# Minibinder designs against isoprenyl transferase

The target was isoprenyl transferase from Alphaproteobacteria.

Target sequence: MQSGERDRVTQTRPANRGWPRLVGHRRGAERVREIVQACPDLGIRWLTLYAFSTENWKRSTEEVLGLMAIFARYIEREADRLAAAGVRMRFIGERSRFDPKLQRLMAGIEARTAGYDRLNLTVAVNYGGRDEILRAARKVAEAAALGLLDPNHLTEAAFSERLDTGGLPDPDLVVRTSGETRTSNFLPWQAAYAEYEFTATLWPDFTAEEMAAIIARFSNRERRFGAAKA

Starting binder sequence: MSLIELISLFRTLFDAFVKVDKEDDPDKDRLDRILDQILEVLYDYEENYEDEDDDDNPDYILMKRATDILVNMDEFTITLDRN

Backbone model:
């Protein structure tokens, strides 16, 4: 009975929670560095990470601000390394609700790295795609009210310029790790024609080799589609 | 100290660090070391849980949320070189 209870408790609790089990997960932050460093050699010029979503976080301000300070510490520590590697950093999402010190840190990193182009790294923080679209629609409405655009001739390009990702290319691929197989409100306008890759691999275990394999499959599909159409 | 209290302490100390960082304050190096020590505890927090710390434990729930922010990039996009 005692052996069965220990086995049941050990076996049942980790398996029954529905959340990914992340053993040794300080490696997740190191994984971000490793993936970013691999991107140029893989032919990746634009990488956007969905780092912090608030959709599922109806939390007290204290919890959110504390967790954002931890995130801000990470980006503060990496900023000099990324700049030295020629990485241009950008942040997207709604930042006006953050502590003003965090807002200034983010803006400073954007300004300091603006001249680099070896990799364009975008980090989505407090981001929701439907919220971004609403914010862009408000910008269009305000510009139309001021006579600065004709709403009857609004183009996809003009709308895209008003998104948080204005001036950035649309993605080729959306990658979901950790066994997720649904869309997540991440870049819904921008990813309209992107291909999706889903993997059961947890983020701390996701390697540059797996990234290369994903890119190879994408490139192979492009060759097949192009050949079939030709 | 509870996990939420530790995270709140981290926030307070990081706010102080950002303030003194531009001023070359001697407290900057001390704050920097303390922040790193707190992060090491938070990074390894999952490894310190035992099976009896289950889903209804508020500290375990908060640890999972911190893990999601700190270590889980479960979605990203890439754009390849157009050449």
């Amino acid at each position: 009975m005692q052996s069965g209870e220990r086995d049941r408790v050990t076996q049942t609790r980790p398996a029954n929670r529905g959340w990914p089990r992340l053993v040794g997960h300080r490696r997740g932050a190191e994984r971000v560095r490793e993936i970013v460093q691999a991107c140029p050699d893989l032919g990746i010029r634009w990488l956007t990470l969905y780092a912090f979503s608030t959709e599922n976080w109806k939390r007290s301000t204290e919890e959110v601000l504390g967790l954002m300070a931890i995130f801000a510490r990470y980006i503060e520590r990496e900023a000099d390394r990324l700049a030295a590697a020629g990485v241009r950093m950008r942040f997207i999402g709604e930042r006006s609700r953050f502590d003003p010190k965090l807002q200034r840190l983010m803006a400073g990193i954007e300004a300091r790295t603006a001249g680099y182009d070896r990799l364009n790294l975008t980090v989505a923080v407090n981001y929701g795609g439907r919220d971004e679209i609403l914010r862009a629609a408000r910008k269009v409405a305000e510009a139309a009210a001021l006579g600065l655009l004709d709403p009857n001739h609004l183009t996809e390009a003009a709308f895209s310029e008003r998104l948080d990702t204005g001036g950035l290319p649309d993605p080729d691929l959306v990658v979901r790790t950790s066994g997720e197989t649904r869309t997540s409100n991440f870049l819904p306008w921008q990813a309209a024609y992107a291909e999706y890759e889903f993997t059961a691999t947890l983020w701390p275990d996701f390697t540059a080799e797996e990234m290369a394999a994903i890119i190879a499959r994408f490139s192979n599909r492009e060759r097949r589609f192009g050949a079939a159409k030709a | 100290m509870s996990l939420i209290e530790l995270i709140s302490l981290f926030r307070t100390l990081f706010d102080a660090f950002v303030k003194v960082d531009k001023e070359d304050d001697p407290d900057k190096d001390r704050l920097d070391r303390i922040l790193d020590q707190i992060l090491e505890v938070l990074y390894d927090y999952e490894e310190n849980y035992e099976d009896e710390d289950d889903d209804d434990n508020p500290d375990y729930i908060l640890m999972k949320r911190a893990t999601d922010i700190l270590v889980n990039m479960d979605e990203f996009t890439i754009t390849l070189d157009r050449n």

All structures and binding outcomes described here were predicted by computation, and none was measured.

## The binder's strand and helices

Design 1 made the binder changes F14Q and L80F. Phe14 had packed on target Ala72 and Arg73, and the strand residue Leu80 on target Ile44, Ile215 and Phe218. The design ranked level with the starting binder, which remained the baseline. Gln14 still touched Arg73, and Phe80 kept the leucine's partners, suggesting that this hydrophobic patch has room for a ring.

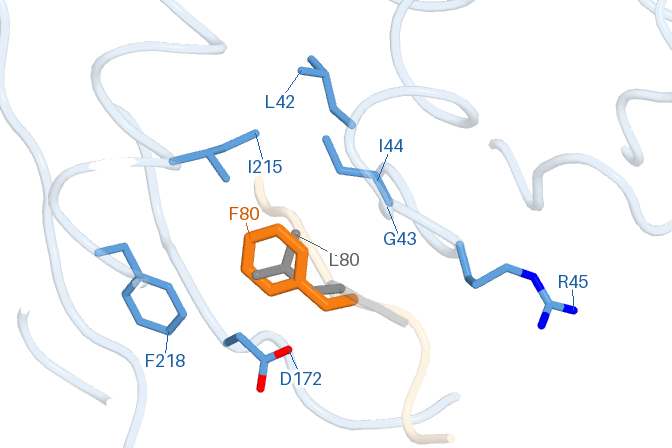
L80F beside target Ile44, Ile215 and Phe218, with the old side chain gray, the new one orange and target residues blue. These views use one predicted model apiece and draw its polar contacts as dashes; only those that persist from model to model count as bonds in the text.

Design 2 combined N48K and I69M. Asn48 had no steady target contact, while Ile69, in the binder's third helix, lay against target Phe52, Leu67 and Phe71. Predicted to bind more tightly, this design became the baseline. Lys48 made no lasting contact either, and Met69 retained Phe52 and Leu67. Flexible methionine may fit there more easily, but the contacts did not clearly explain the gain.

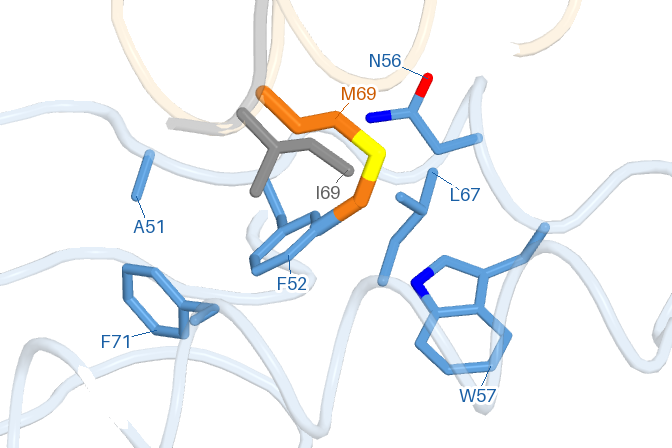
I69M among target Phe52, Leu67 and Phe71.

Design 3 introduced L39D, L62F and V71T. Leu39 had grazed target Ile70 and Tyr74, Leu62 had rested on target Glu63, and Val71 on target Gly24, His25 and Pro204. It ranked lower and was dropped. The pose shifted, Phe62 met target Gly66, Leu67 and Ile70, and Asp39 and Thr71 made only glancing contacts. Packing lost along the binder's first helix may have contributed.

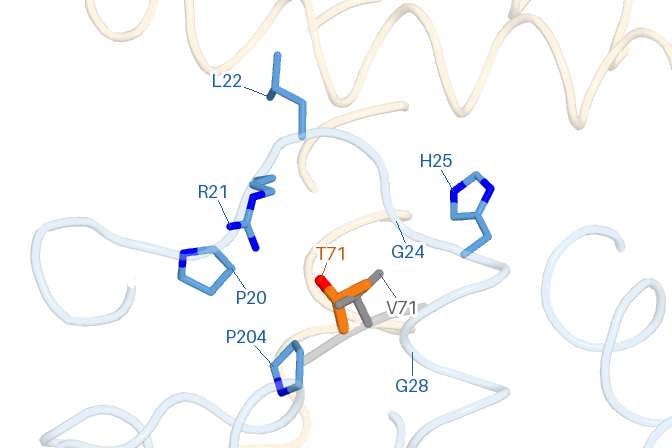
V71T near target Gly24, His25 and Pro204.

Design 4 carried only Y43F, in the second helix, where the tyrosine had packed on target Leu22, His25 and Arg26. Predicted binding was weaker, so the baseline stood. Of these partners, Phe43 kept only His25. The hydroxyl probably helped seat the ring against this partly polar loop.

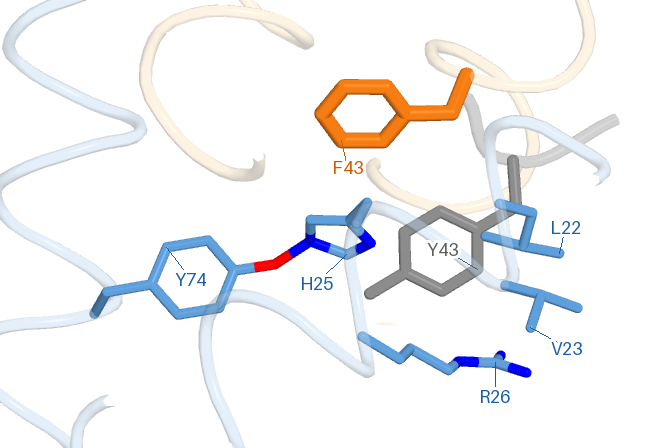
Y43F beside target Leu22, His25 and Arg26.

In design 5, the changes were E40P, N72R and L80K. Glu40 had formed a salt bridge with target Arg26, Asn72 had brushed target Ser178 and Trp203, and Leu80 had occupied its hydrophobic patch. The design ranked far lower and was discarded. No reliable pose emerged. Proline within a helix and lysine in a nonpolar site were both plausible causes.

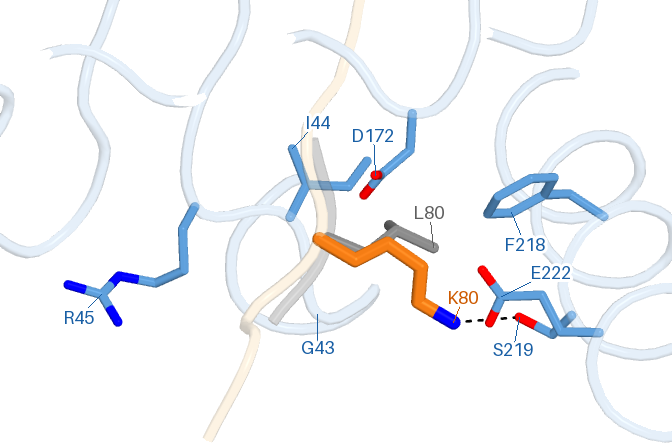
L80K near target Ile44, Asp172 and Phe218.

## The loop before the strand and its surroundings

Design 6 tested L70F in the binder's loop, where the leucine had contacted target Ile70, Phe71 and Tyr74. It was predicted to bind more tightly and replaced the baseline. Phe70 kept those partners, added target Leu22, His25 and Phe52 and Leu67, and its backbone hydrogen-bonded to target Arg21. The larger ring likely filled this aromatic-rich pocket more completely.

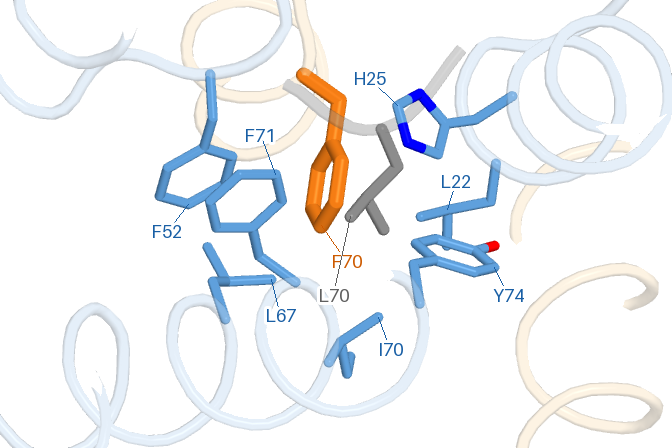
L70F among target Phe52, Ile70, Phe71 and Tyr74, with the old binder laid onto the new pose.

Design 7 brought together V71W, E75N and F76V. Val71 had packed on target Tyr50, Ala51 and Phe52. Glu75 had formed a salt bridge with target Arg176, and Phe76 had sat among nonpolar target residues including Leu49, Trp203, Phe206 and Met211. The ranking was essentially unchanged, and the changes were not kept. Trp71 lay on target His25 and Gly28, Asn75 hydrogen-bonded to target Arg176 and Ser184, and Val76 covered less of the pocket. Its retained backbone pairing with target Val175 may have helped preserve the fit.

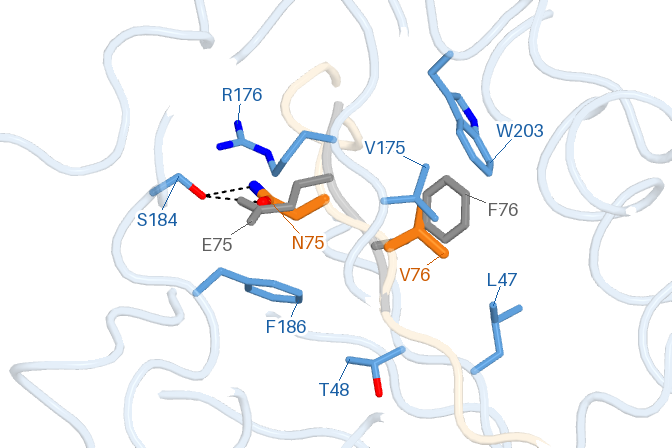
F76V and E75N near target Val175, Arg176, Ser184 and Trp203.

Design 8 used E40D to shorten the acid that paired with target Arg26. Predicted binding stayed about the same, as did the baseline. Asp40 kept the salt bridge, so either length apparently reached.

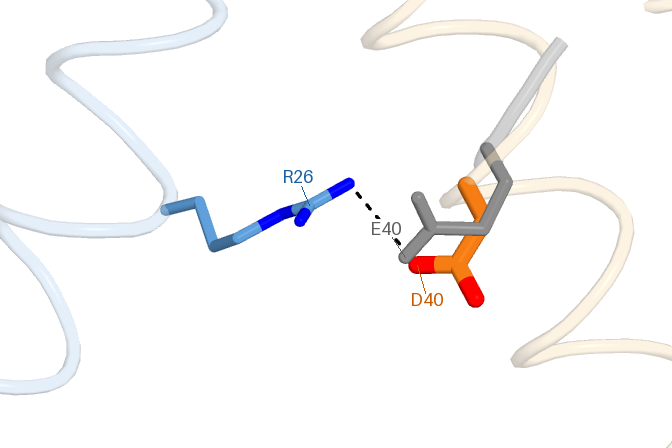
E40D beside target Arg26.

Design 9 made R65F in the third helix. Arg65 had packed on target Trp57 and formed a salt bridge with target Glu63. Much weaker binding was predicted, and the change was rejected. Phe65 touched target Asn56, Arg59 and Leu67 instead. The site seemed to favor arginine's combination of a long packing surface and a positive tip.

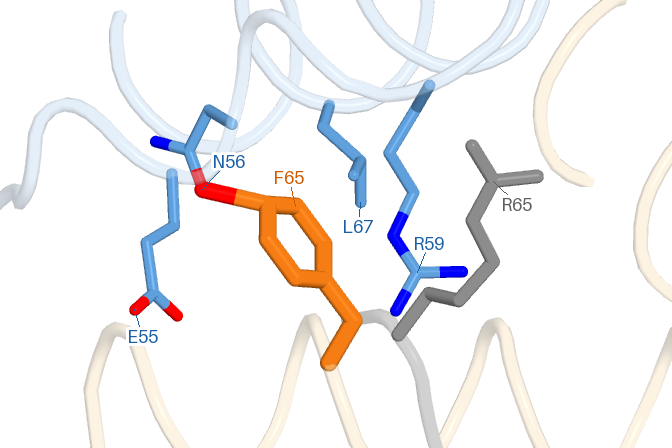
R65F near target Asn56, Arg59 and Leu67, with the old binder laid onto the new pose.

## The first helix and other contact sites

Design 10 applied F17R to a binder residue that had rested on target Glu76. It ranked alongside the baseline and was not adopted. Arg17 gained a salt bridge with Glu76 but approached target Arg73, so attraction and repulsion may have cancelled.

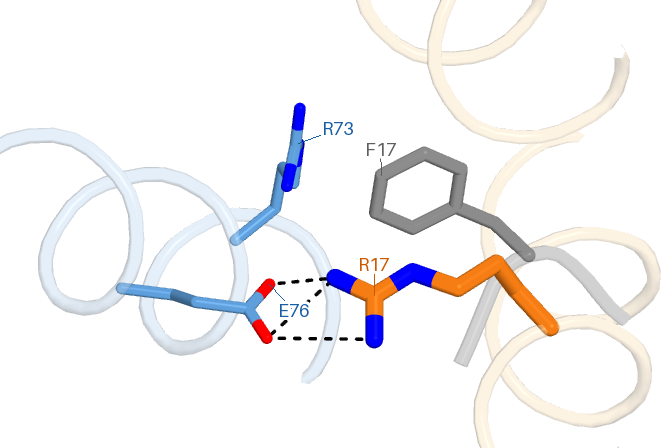
F17R near target Arg73 and Glu76.

Design 11 comprised S8A, E75M and R82I. Ser8 had hydrogen-bonded to target Glu62, Glu75 had bonded with target Arg176 and Ser184, and Arg82 had no stable partner. This combination ranked lower and was set aside. Ala8 and Ile82 made no steady contacts, while Met75 packed on target Tyr50, Val174 and Phe186. Unlike asparagine, methionine offered no replacement for the glutamate's polar bonds, which may have mattered, as may the lost serine bond.

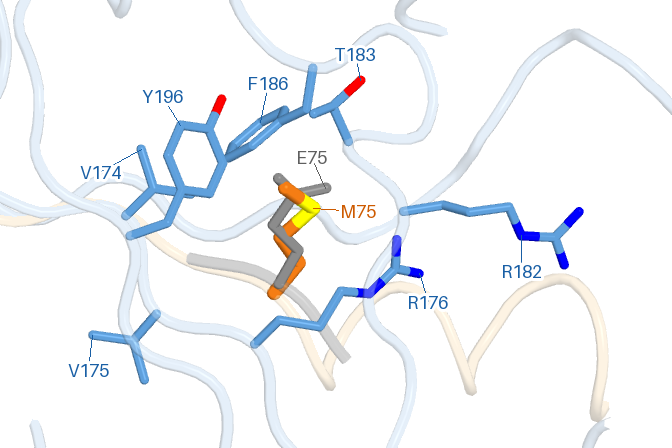
E75M among target Val174, Arg176 and Phe186.

Design 12 paired I7F with T67Y. Ile7 had touched target Gly66, and Thr67 had packed on target Arg21 and bonded to it through the backbone. The pair was predicted to bind more weakly and was not retained. Phe7 met target Leu67 and Ile70, while Tyr67 moved onto target Leu22. Losing the Arg21 contacts was a possible cause, though neither change was tested alone.

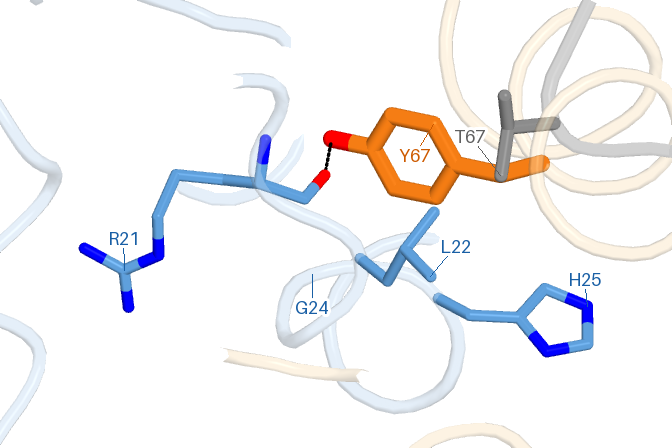
T67Y near target Arg21 and Leu22, with the old binder laid onto the new pose.

Design 13 repeated E40D, at the bridge to target Arg26, and added M73F, where the methionine had packed on target Ala51 and Trp203. It ranked far below the baseline, which stayed in place. Asp40 kept its bridge, and Phe73 also reached target Val32, Leu49 and Tyr50, but binder Leu42, Tyr43 and Arg65 lost packing. Because E40D alone had been neutral, the rigid ring was the likely cause, perhaps by displacing the helices.

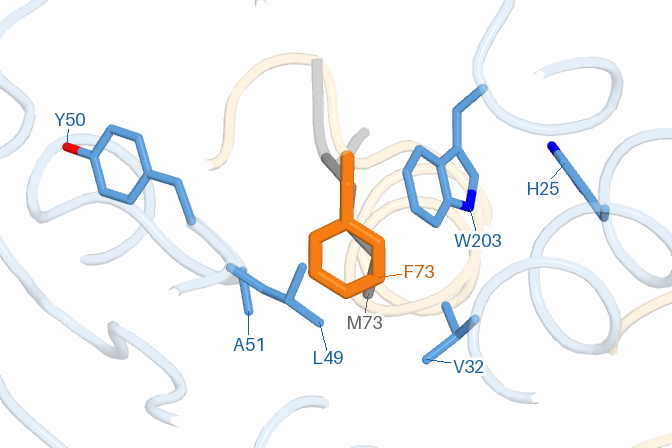
M73F among target Val32, Leu49, Ala51 and Trp203.

Design 14 contained D21K, E46I and F76L. Asp21 had no persistent contact, Glu46 had hydrogen-bonded to the backbone of target Arg21, Leu22 and Val23, and Phe76 had filled the pocket by target Trp203. Predicted binding was far weaker, and the design was abandoned. Its pose was too uncertain to interpret. Since valine had been tolerated at position 76, suspicion fell more on isoleucine's inability to make the glutamate's bonds.

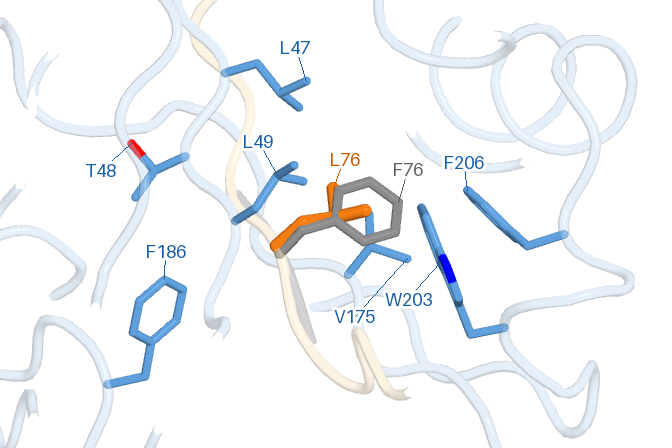
F76L near target Leu49, Trp203 and Phe206.

Design 15 combined F17R, E46R and M73E. The old residues had contacted target Glu76, the backbone around target Leu22, and target Ala51 and Trp203, respectively. It ranked much lower and left the baseline unchanged. No dependable complex was predicted. F17R alone had been neutral, which pointed to the charge reversal at position 46, the acid in a nonpolar site at position 73, or both.

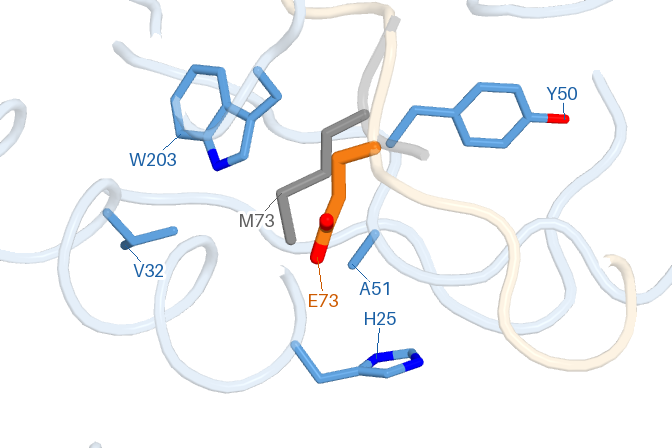
M73E near target Val32, Ala51 and Trp203.

## Contacts around target Trp203 and Arg77

Design 16 introduced I7F, A16E and V71G. Ile7 had touched target Gly66, Ala16 had no steady partner, and Val71 had lain along target Tyr50, Ala51 and Phe52. Predicted to bind far more tightly, it became the baseline. Neither Phe7 nor Glu16 made lasting contact, while the Gly71 backbone hydrogen-bonded to target Trp203. The pose shifted, bringing binder Arg11 and Phe14 against target Glu63. Glycine may have freed the loop and let the helices resettle, although its effect was not isolated.

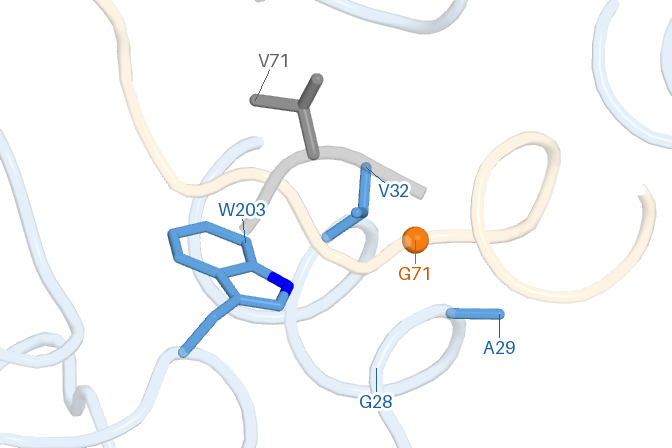
V71G near target Gly28, Ala29 and Trp203, with the old binder laid onto the new pose.

Design 17 tested M73L, where the methionine now packed on target Val32, Ala51 and Trp203. Predicted binding was comparable, and methionine was retained. Leu73 kept these partners and added target Leu49, consistent with a site suited to medium-sized aliphatic side chains.

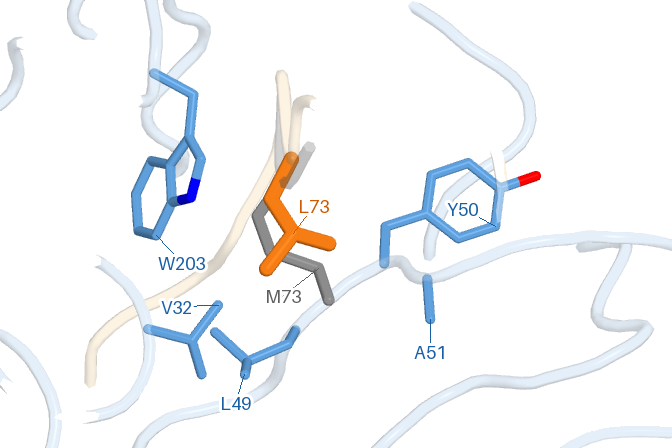
M73L among target Val32, Leu49, Ala51 and Trp203.

Design 18 made D36E, lengthening the acid that paired with target Arg77. It ranked about the same and was not carried forward. The salt bridge persisted, suggesting that side-chain length mattered little here.

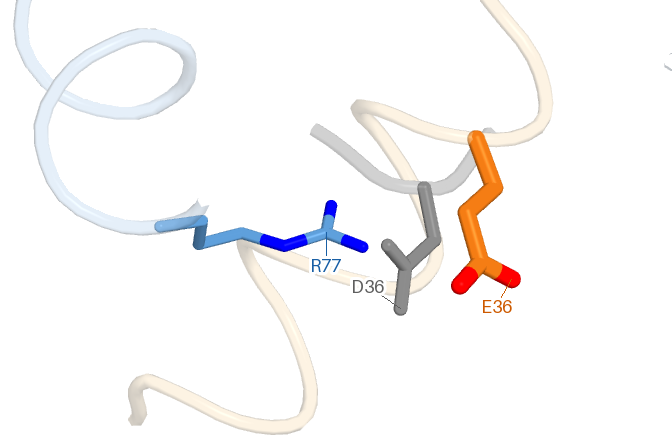
D36E beside target Arg77.

## The resulting interface

Design 16 was the best overall, carrying I7F, A16E, N48K, I69M, L70F and V71G. It ranked far above the starting binder, with a confidently predicted interface.

Final binder sequence: MSLIELFSLFRTLFDEFVKVDKEDDPDKDRLDRILDQILEVLYDYEEKYEDEDDDDNPDYILMKRATDMFGNMDEFTITLDRN

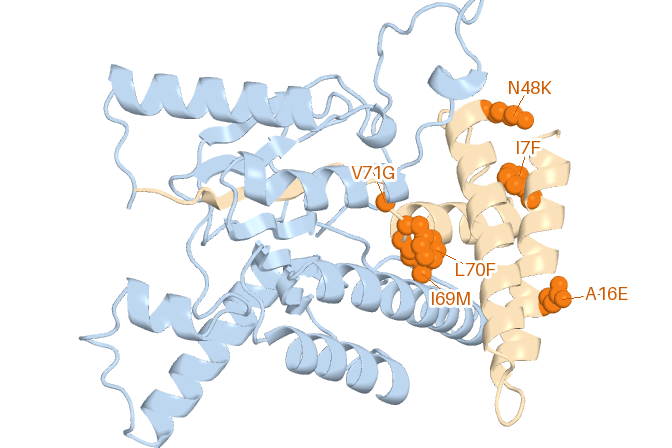
The whole final complex, with the target pale blue, the binder pale orange and side chains that differ from the start as orange spheres.

The predictions favored a binder strand spanning residues 75 to 80, paired through its backbone with target strands 45–50 and 172–176. It presented nonpolar side chains at positions 76, 78 and 80, and a hydrogen-bonding one at 75 toward target Arg176 and Ser184.

Just before the strand, the favored residues were Met69 and Phe70 against the target's hydrophobic surface around Phe71, and methionine or leucine at 73 beside target Trp203. Gly71 belonged to the largest gain, though it shared that design with other changes. On the helices, the final model placed Phe14 and Phe17 on target Ile70, Arg65 on target Trp57, and acids at 32, 36 and 40 opposite target arginines.

The predictions argued against phenylalanine at positions 43, 65 and 73. With less certainty, because the changes came in groups, they also disfavored charges at 73 or 80, proline at 40, methionine at 75 and replacement of Glu46.